Client: The site on this DUF1877 family protein, from Streptomycetaceae, poses a mixed chemical problem. Tyrosines, prolines, a methionine and a tryptophan offer greasy surface, yet an aspartate and exposed backbone groups sit among them and want polar partners. How does a nanobody satisfy both? Here are the two chains.

Target: MGMIGMYVRLRPAEFRRALREPEWARELANGLAEAEWAAPEAPSPPPSPPGAGAARCHSTDKAWHALSFLLDRIGFPVDAVHGDAAVPGASPWGYGPPRHLAPDRVAAAAEALAATPPDVLVDGVTARDLAAEDVYPAAVWQRGEPLEWVVDHYRELERFFRGAAREGDGMLVWIE
Starting nanobody: EVQLVESGGGLVQAGGSLRLSCVASGIDIDEVGMAWYRQPPGNERDWVATIFENVTMYADSVKGRFTVSRDNAKNTLYLQMNSLEPEDTATYYCWDGESNIWGQGTLVTVSS

Structure prediction before any mutation:
């Protein structure tokens, strides 16, 4: 149990509507998540369209804080973990309201992620460093867990943003 | 069964301070995400602050004025509210993110 980083990519018209109609956005996001994660026996996702990844929902699980710390450390140009701003008028979707990245910000993030190999992301950083900065989950870093599971989440996040950018999608992001 | 009991609400003048408490039973608050919400009269519940482990997060409207904390020995969540404004008038609720259980609420009224 814990604080889980969550994403949904929205087609441009859906994104614009979500900013006007946050309850509609919540229902859409819930429906997509149900379709993608509530049917584990379903066939594999359809073949990837251009832009990789067929899924419209993604989770960094508990890696979100470590990813945020690592990206901030290298001066990453877009907040791919927390988004730019809260969806106006939205109720909380857990530990706060959903935040958003417009399609051009998603594209910028995808470009920067593709240009940033995992070795650059974690260069010179150890679990001890994350523990010293009180990065969530504190117990993981205090016991010296290797960063590889965060790097795995980073690679998946890059693929997710790349797919979203290729379709011109916007993004909603929240902690649940 | 999880129970959350808020206290510490009351009437205070603008610029004043209050500290709210939420005593938990049936869970250990250091093992779950806990949050404060508030419901202004006639409005929906709004998120105020979250604490989980070493992470605290705040709604933009309360940053710099409110502080969430906990005392694990007393299994109690706190909300320190400083520089209170009339717009902070609301019933404040404690929330357990693990079980999705709410407290009964404590009313804060900020007079101008």
């Amino acid at each position: 149990m814990g604080m889980i980083g969550m994403y949904v990519r929205l087609r441009p018209a859906e994104f614009r509507r979500a900013l006007r109609e946050p309850e509609w956005a919540r229902e859409l996001a819930n429906g997509l998540a149900e379709a993608e994660w509530a049917a584990p026996e379903a066939p594999s996702p359809p073949p990837s369209p251009p832009g990789a990844g067929a899924a419209r929902c993604h989770s960094t699980d508990k890696a979100w804080h470590a990813l945020s710390f690592l990206l901030d450390r290298i001066g990453f140009p877009v907040d791919a973990v927390h988004g730019d701003a809260a969806v106006p008028g939205a109720s909380p979707w857990g530990y706060g309201p959903p935040r958003h990245l417009a399609p051009d910000r998603v594209a910028a993030a995808a470009e920067a992620l593709a240009a940033t190999p995992p070795d650059v992301l974690v260069d010179g950083v150890t679990a001890r460093d994350l523990a010293a900065e009180d990065v969530y989950p504190a117990a993981v870093w205090q016991r010296g867990e290797p960063l590889e599971w965060v790097v795995d989440h980073y690679r998946e996040l890059e693929r997710f943003f790349r797919g979203a950018a290729r379709e011109g999608d916007g993004m909603l992001v929240w902690i649940e | 069964e999880v129970q959350l009991v808020e206290s510490g609400g009351g009437l205070v003048q603008a610029g004043g301070s209050l500290r709210l408490s939420c005593v938990a039973s049936g869970i250990d608050i250091d093992e779950v995400g806990m949050a404060w919400y508030r419901q202004p009269p006639g409005n929906e519940r709004d998120w105020v602050a979250t604490i989980f482990e070493n992470v605290t997060m705040y709604a933009d409207s309360v940053k710099g004025r409110f502080t969430v904390s906990r005392d694990n020995a007393k299994n109690t969540l706190y909300l320190q509210m400083n520089s209170l404004e009339p717009e902070d008038t609301a019933t404040y609720y404690c929330w357990d993110g693990e079980s999705n259980i709410w407290g009964q609420g404590t009313l804060v009224t900020v007079s101008s």

Consultant: Start with what the nanobody already does, numbering each chain sequentially as shown. Most of its contacts come from CDR2. Binder Thr50 touches target Tyr95, Phe52 covers Gly2 and Met3, and Val55 sits against Trp64 and Tyr136. Glu53 meets Tyr136 and hydrogen-bonds to the backbone of Ala138, while Asn54 does the same at Asp134. Framework residues Tyr37 and Trp47 reach the Pro92 to Pro97 loop, and Trp95 in CDR3 adds Gly94 and Tyr95. Bear in mind that structures and outcomes alike are computed, not measured in any assay.

Client: The first design pairs G33P in CDR1 with F52H in CDR2. Gly33 makes only slight contact with target Tyr95, and Phe52 lies on Gly2 and Met3. What happens?

Consultant: The pair is predicted to bind more tightly, so both mutations are carried forward. Pro33 now rests against Tyr95, and His52 touches Met3 and Tyr95. The whole pose shifts, too: Asn54 gains Tyr136 and Trp95 loses Gly94. Probably the added contact with the tyrosine ring helps, but the two mutations can't be credited separately.

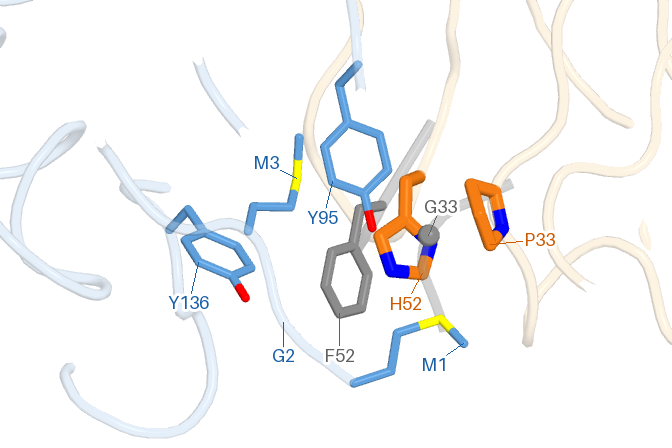
G33P and F52H near target residues Met3 and Tyr95, with the old side chains gray, the new ones orange and the target blue. Dashes in these pictures mark polar contacts in a single prediction; the text goes by what most predictions agree on, which may be fewer bonds.

Client: Next, N54L and V55L, neighbors in CDR2. In the incumbent, Asn54 hydrogen-bonds to both the side chain and the backbone of Asp134 and also touches Tyr136. Val55 sits among Met3, Trp64 and Tyr136. Does more grease help?

Consultant: No, this design is predicted to bind far more weakly, and the incumbent stands. The model doesn't settle on an interface, so there are no new contacts to read. One likely factor is that leucine can't replace asparagine's hydrogen bonds to Asp134, though V55L may share the blame.

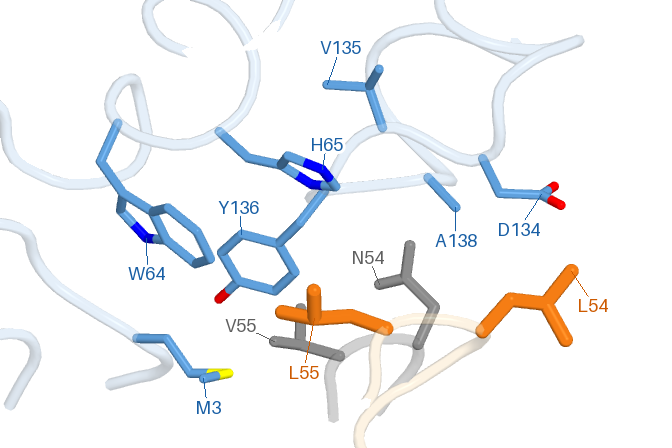
N54L and V55L, with target residues Trp64, Asp134 and Tyr136 among those drawn.

Client: What about P33G with T50L? That returns CDR1 to its original glycine and puts a larger, greasy residue at the start of CDR2. Both Pro33 and Thr50 currently lie against target Tyr95.

Consultant: Predicted binding falls sharply, and neither mutation is kept. Again no reliable arrangement emerges. Glycine has no side chain to offer Tyr95, which may matter, but the pairing hides how much T50L contributes.

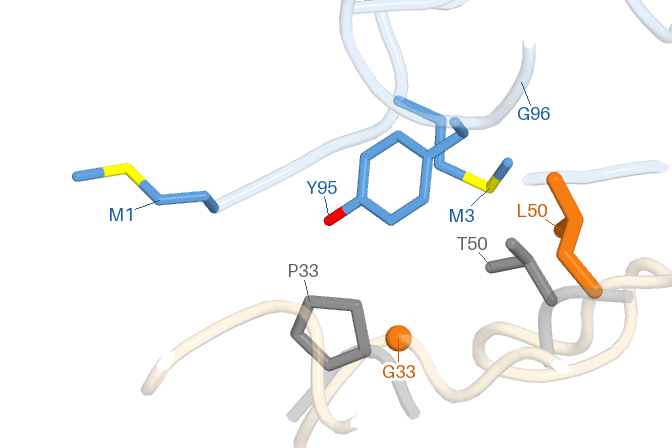
P33G and T50L beside target residues Tyr95 and Gly96.

Client: Then T50E with V55Y, a charge at one CDR2 position and a bulky aromatic at another. Thr50 touches Tyr95, while Val55 contacts Met3, Trp64 and Tyr136.

Consultant: Much weaker binding is predicted here, so the incumbent is unchanged. The model offers no dependable contacts for either new residue. Perhaps a charged side chain suits the face of Tyr95 poorly, or tyrosine is too large for valine's place; the design can't say which.

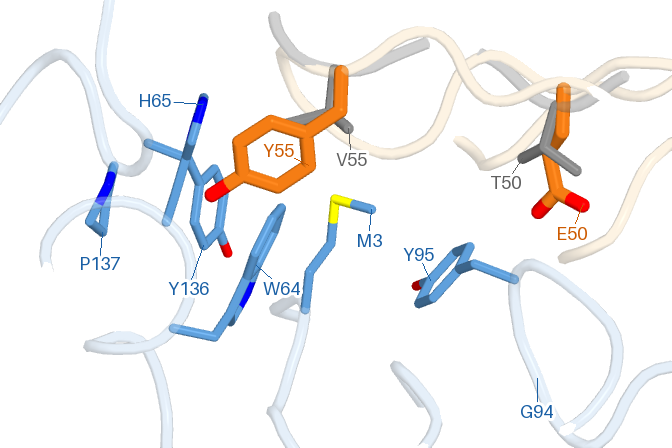
T50E and V55Y, laid onto the earlier pose, near target residues Trp64, Tyr95 and Tyr136.

Client: Suppose only Thr50 changes, to an aromatic: T50F. The threonine's one contact is Tyr95.

Consultant: That leaves predicted binding about the same, and the incumbent keeps its threonine. Phe50 spreads over Gly94, Tyr95 and Gly96, so it touches more of the loop. The extra contact seems to bring no net gain.

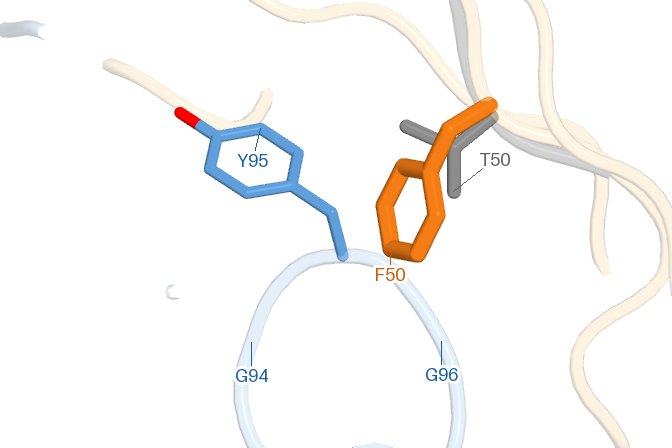
T50F beside target residues Gly94, Tyr95 and Gly96.

Client: Now N54E alone. Asn54 hydrogen-bonds to the side chain and backbone of Asp134 and rests against Tyr136. Can glutamate do the same job?

Consultant: Apparently not: the design is predicted to bind more weakly and is set aside. Glu54 stays beside Asp134 but loses both hydrogen bonds, and its negative charge now faces another, the likely reason for the drop. Around it, His52 trades Tyr95 for Tyr136 and Val55 leaves Met3. New hydrogen bonds from Tyr37 and Trp47 to the target's backbone don't make up the difference.

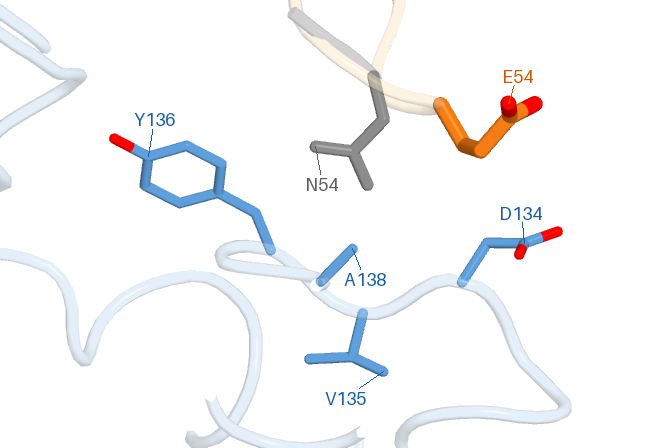
N54E near target residues Asp134 and Tyr136.

Client: At the far end of CDR2, M57L swaps one greasy side chain for another. Met57 touches target Tyr95 and Ile175.

Consultant: This design is predicted to bind more tightly, and Leu57 joins the incumbent. It keeps the same two partners, while nearby Asp60, in the framework, gains a hydrogen bond to the backbone of Ala86. Leucine's less flexible side chain may suit this greasy spot better, though the contacts alone don't prove it.

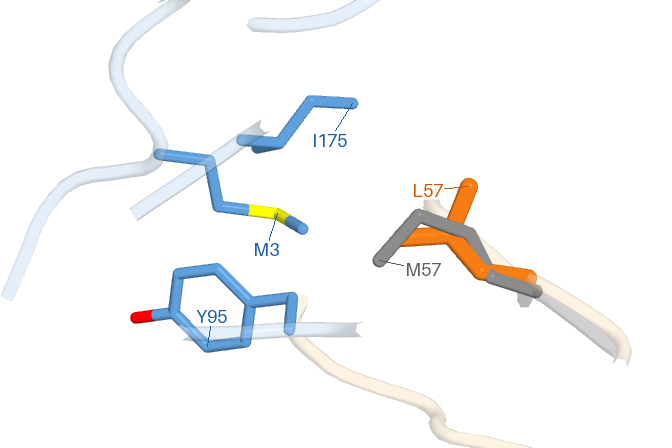
M57L between target residues Tyr95 and Ile175.

Client: And its neighbor, T56V? Thr56 has no steady contact with the target.

Consultant: Even so, tighter binding is predicted, and Val56 is carried forward. It makes no steady contact either, and Tyr37 actually loses its touch on Pro92. Nothing at the interface explains the gain.

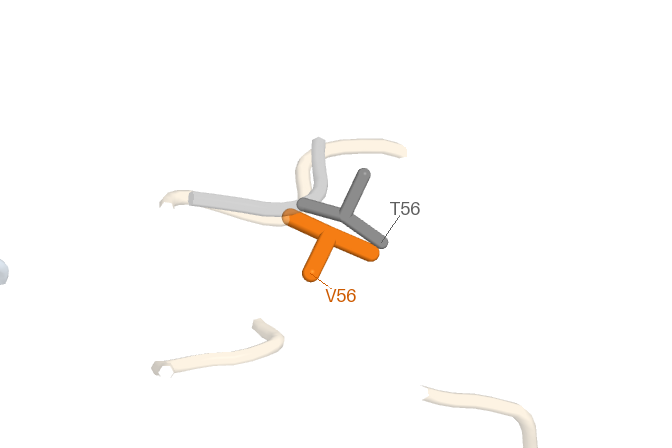
T56V, with no target residue close enough to be drawn.

Client: E98T moves to CDR3 and removes a negative charge. Glu98 also lacks any steady target contact.

Consultant: Here the prediction barely moves, so the incumbent keeps Glu98. Thr98 is just as detached from the target, which fits the lack of effect.

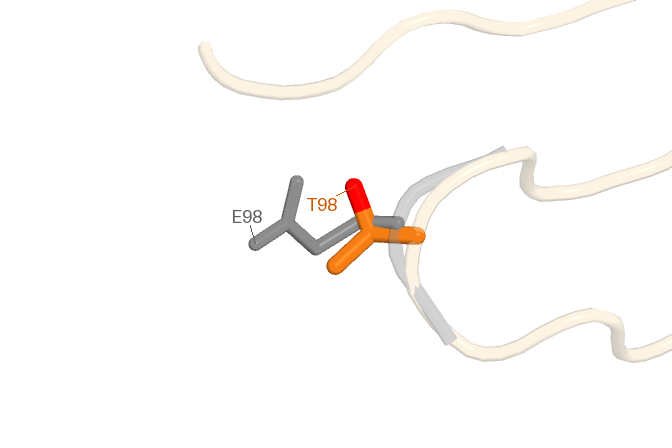
E98T, with no target residue close enough to be drawn.

Client: Back in CDR2, T50S and V55T are both modest changes in size. Thr50 now hydrogen-bonds to the backbone of Tyr95 as well as touching its side, and Val55 still contacts Met3, Trp64 and Tyr136.

Consultant: Modest or not, they are predicted to bind far more weakly together, and neither is adopted. Ser50 still touches Tyr95 but without the hydrogen bond, and Thr55 keeps valine's partners while adding His65. The pose shifts, however, and costs Asn54 its hydrogen bond to the Asp134 backbone and Asp60 its bond to Ala86. Those lost polar contacts are a plausible cause, with the two mutations' shares unknown.

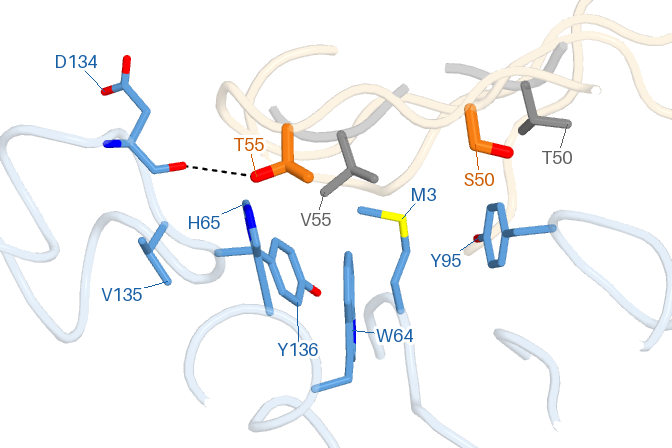
T50S and V55T, with target residues Trp64, Tyr95 and Tyr136 among those drawn.

Client: Could CDR1 carry something larger and greasy? P33L would replace the proline that lies against Tyr95.

Consultant: The model expects a large loss of binding, so Pro33 stays. It finds no trustworthy placement for Leu33. Being greasy is evidently not enough at this position; leucine's extra bulk or flexibility may be the trouble.

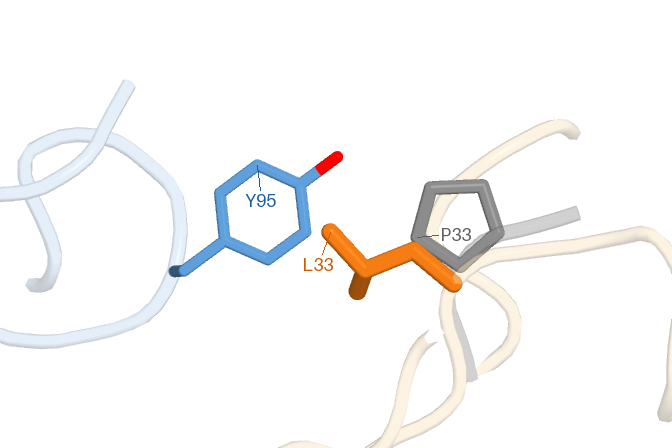
P33L beside target residue Tyr95.

Client: E53D keeps the charge in CDR2 but shortens the side chain. Glu53 now has only faint contact with target Met1 and Tyr136.

Consultant: It is predicted to bind more weakly, and the incumbent retains Glu53. Oddly, Asp53 makes firmer contact with Tyr136 than glutamate did, so the contacts don't account for the loss.

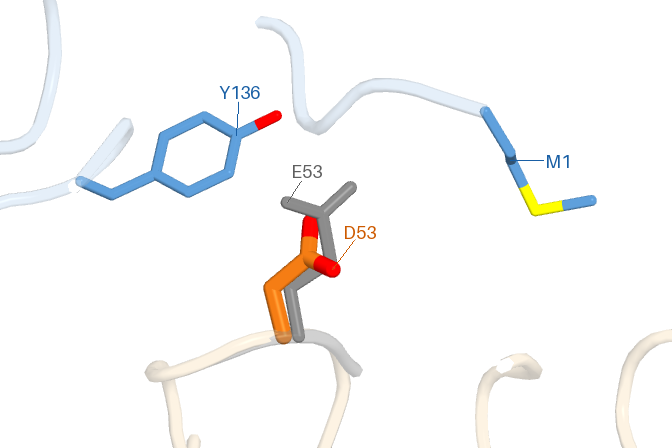
E53D near target residues Met1 and Tyr136.

Client: P33R with T50A puts a long positive side chain in CDR1 and trims CDR2. Pro33 touches Tyr95; Thr50 touches it too and hydrogen-bonds to its backbone.

Consultant: Weaker binding is predicted, and both are dropped. Arg33 does well on paper, touching Gly94 and Tyr95 and hydrogen-bonding to the backbone of Gly94. Ala50, though, hardly meets Tyr95 and can't form threonine's hydrogen bond, and Asn54 loses Tyr136. The arginine's gains seem not to cover those losses, but the pair can't be split.

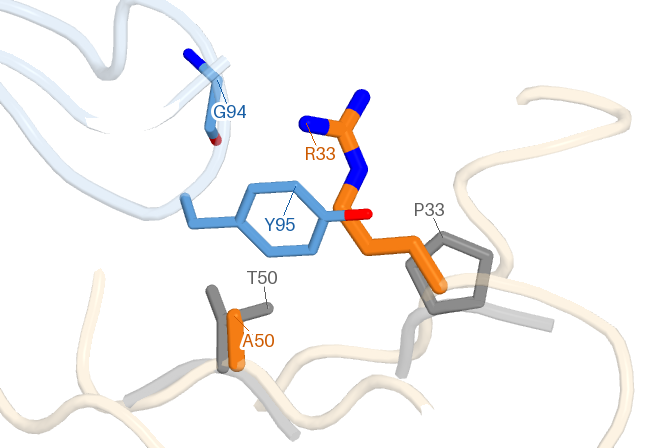
P33R and T50A beside target residues Gly94 and Tyr95.

Client: T50N on its own keeps a polar side chain at that position, where threonine both touches Tyr95 and bonds to its backbone.

Consultant: Polarity doesn't rescue it: predicted binding is far weaker, and Thr50 remains. No stable interface is modelled. Asparagine lacks threonine's methyl group, so a poorer fit against the tyrosine is one possible reason.

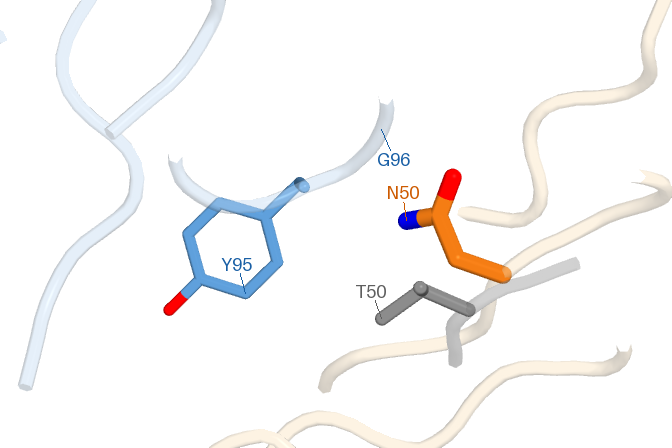
T50N near target residues Tyr95 and Gly96.

Client: How much does Leu57 matter? L57A cuts it back, with Tyr95 and Ile175 as the contacts at stake.

Consultant: A great deal, by this prediction: the alanine design is expected to bind far more weakly, and Leu57 is kept. The model has no confident position for Ala57. Alanine is probably too small to fill the space between these two greasy partners.

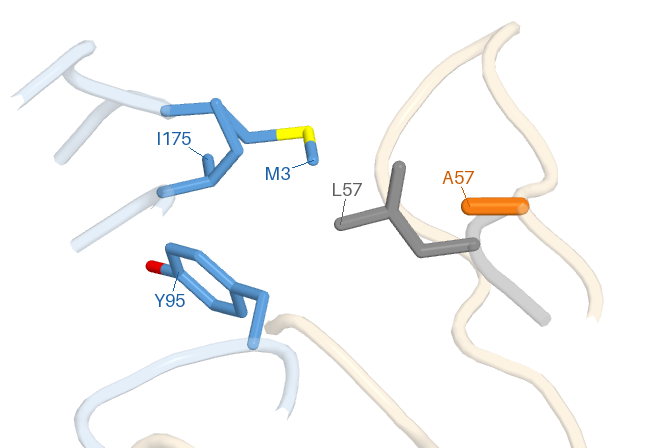
L57A near target residues Tyr95 and Ile175.

Client: Finally, N54H with L57I. Asn54 hydrogen-bonds to Asp134 and touches Tyr136, while Leu57 holds Tyr95 and Ile175.

Consultant: The pair is predicted to bind much more weakly, leaving the incumbent as it was. Neither new residue gets a reliable pose. Histidine may fail to reproduce asparagine's paired hydrogen bonds, but L57I could be responsible instead.

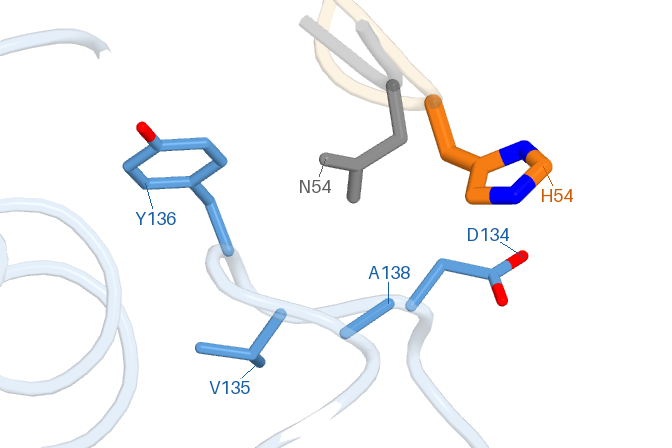
N54H near target residues Asp134 and Tyr136.

Client: Which design stands at the end, then?

Consultant: The one carrying G33P, F52H, T56V and M57L, which is predicted to bind far more tightly than the starting nanobody.

Final nanobody: EVQLVESGGGLVQAGGSLRLSCVASGIDIDEVPMAWYRQPPGNERDWVATIHENVVLYADSVKGRFTVSRDNAKNTLYLQMNSLEPEDTATYYCWDGESNIWGQGTLVTVSS

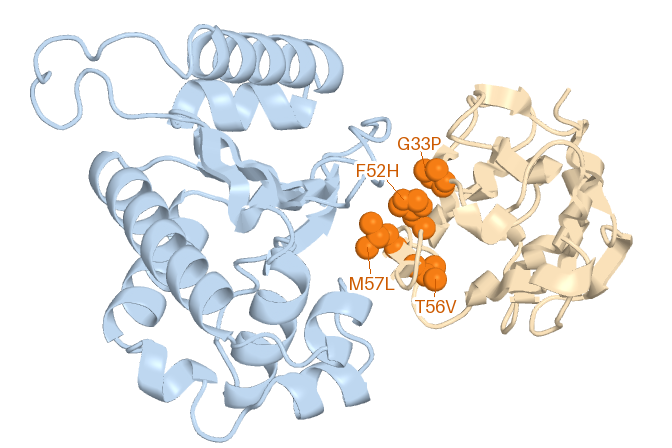
The whole final complex, target pale blue and binder pale orange, with the side chains that differ from the start as orange spheres.

Client: So what does this target want from a binder?

Consultant: The predictions favor a CDR2 that mixes compact greasy side chains with a few exact polar ones. Target Tyr95 is the hub, met by Pro33, Thr50, His52 and Leu57. Position 33 favors proline; leucine alone fares far worse. Position 50 favors threonine, which adds a hydrogen bond to the Tyr95 backbone. Phenylalanine is tolerated, asparagine is not.

Position 54 needs a neutral side chain that can hydrogen-bond to Asp134, as asparagine does, and a negative charge there should be avoided. Position 55 seems to want valine against Met3, Trp64 and Tyr136, though every alternative came with a second mutation. Position 57 needs greasy bulk for Tyr95 and Ile175: leucine is favored over methionine and strongly over alanine. At the edge, Asp60 pairs with Arg99 and the Ala86 backbone, and Trp47 covers Pro92, Gly96 and Pro97.

Keep Glu53 and Val56 as well, but with less certainty about why, since their contacts don't explain the predictions.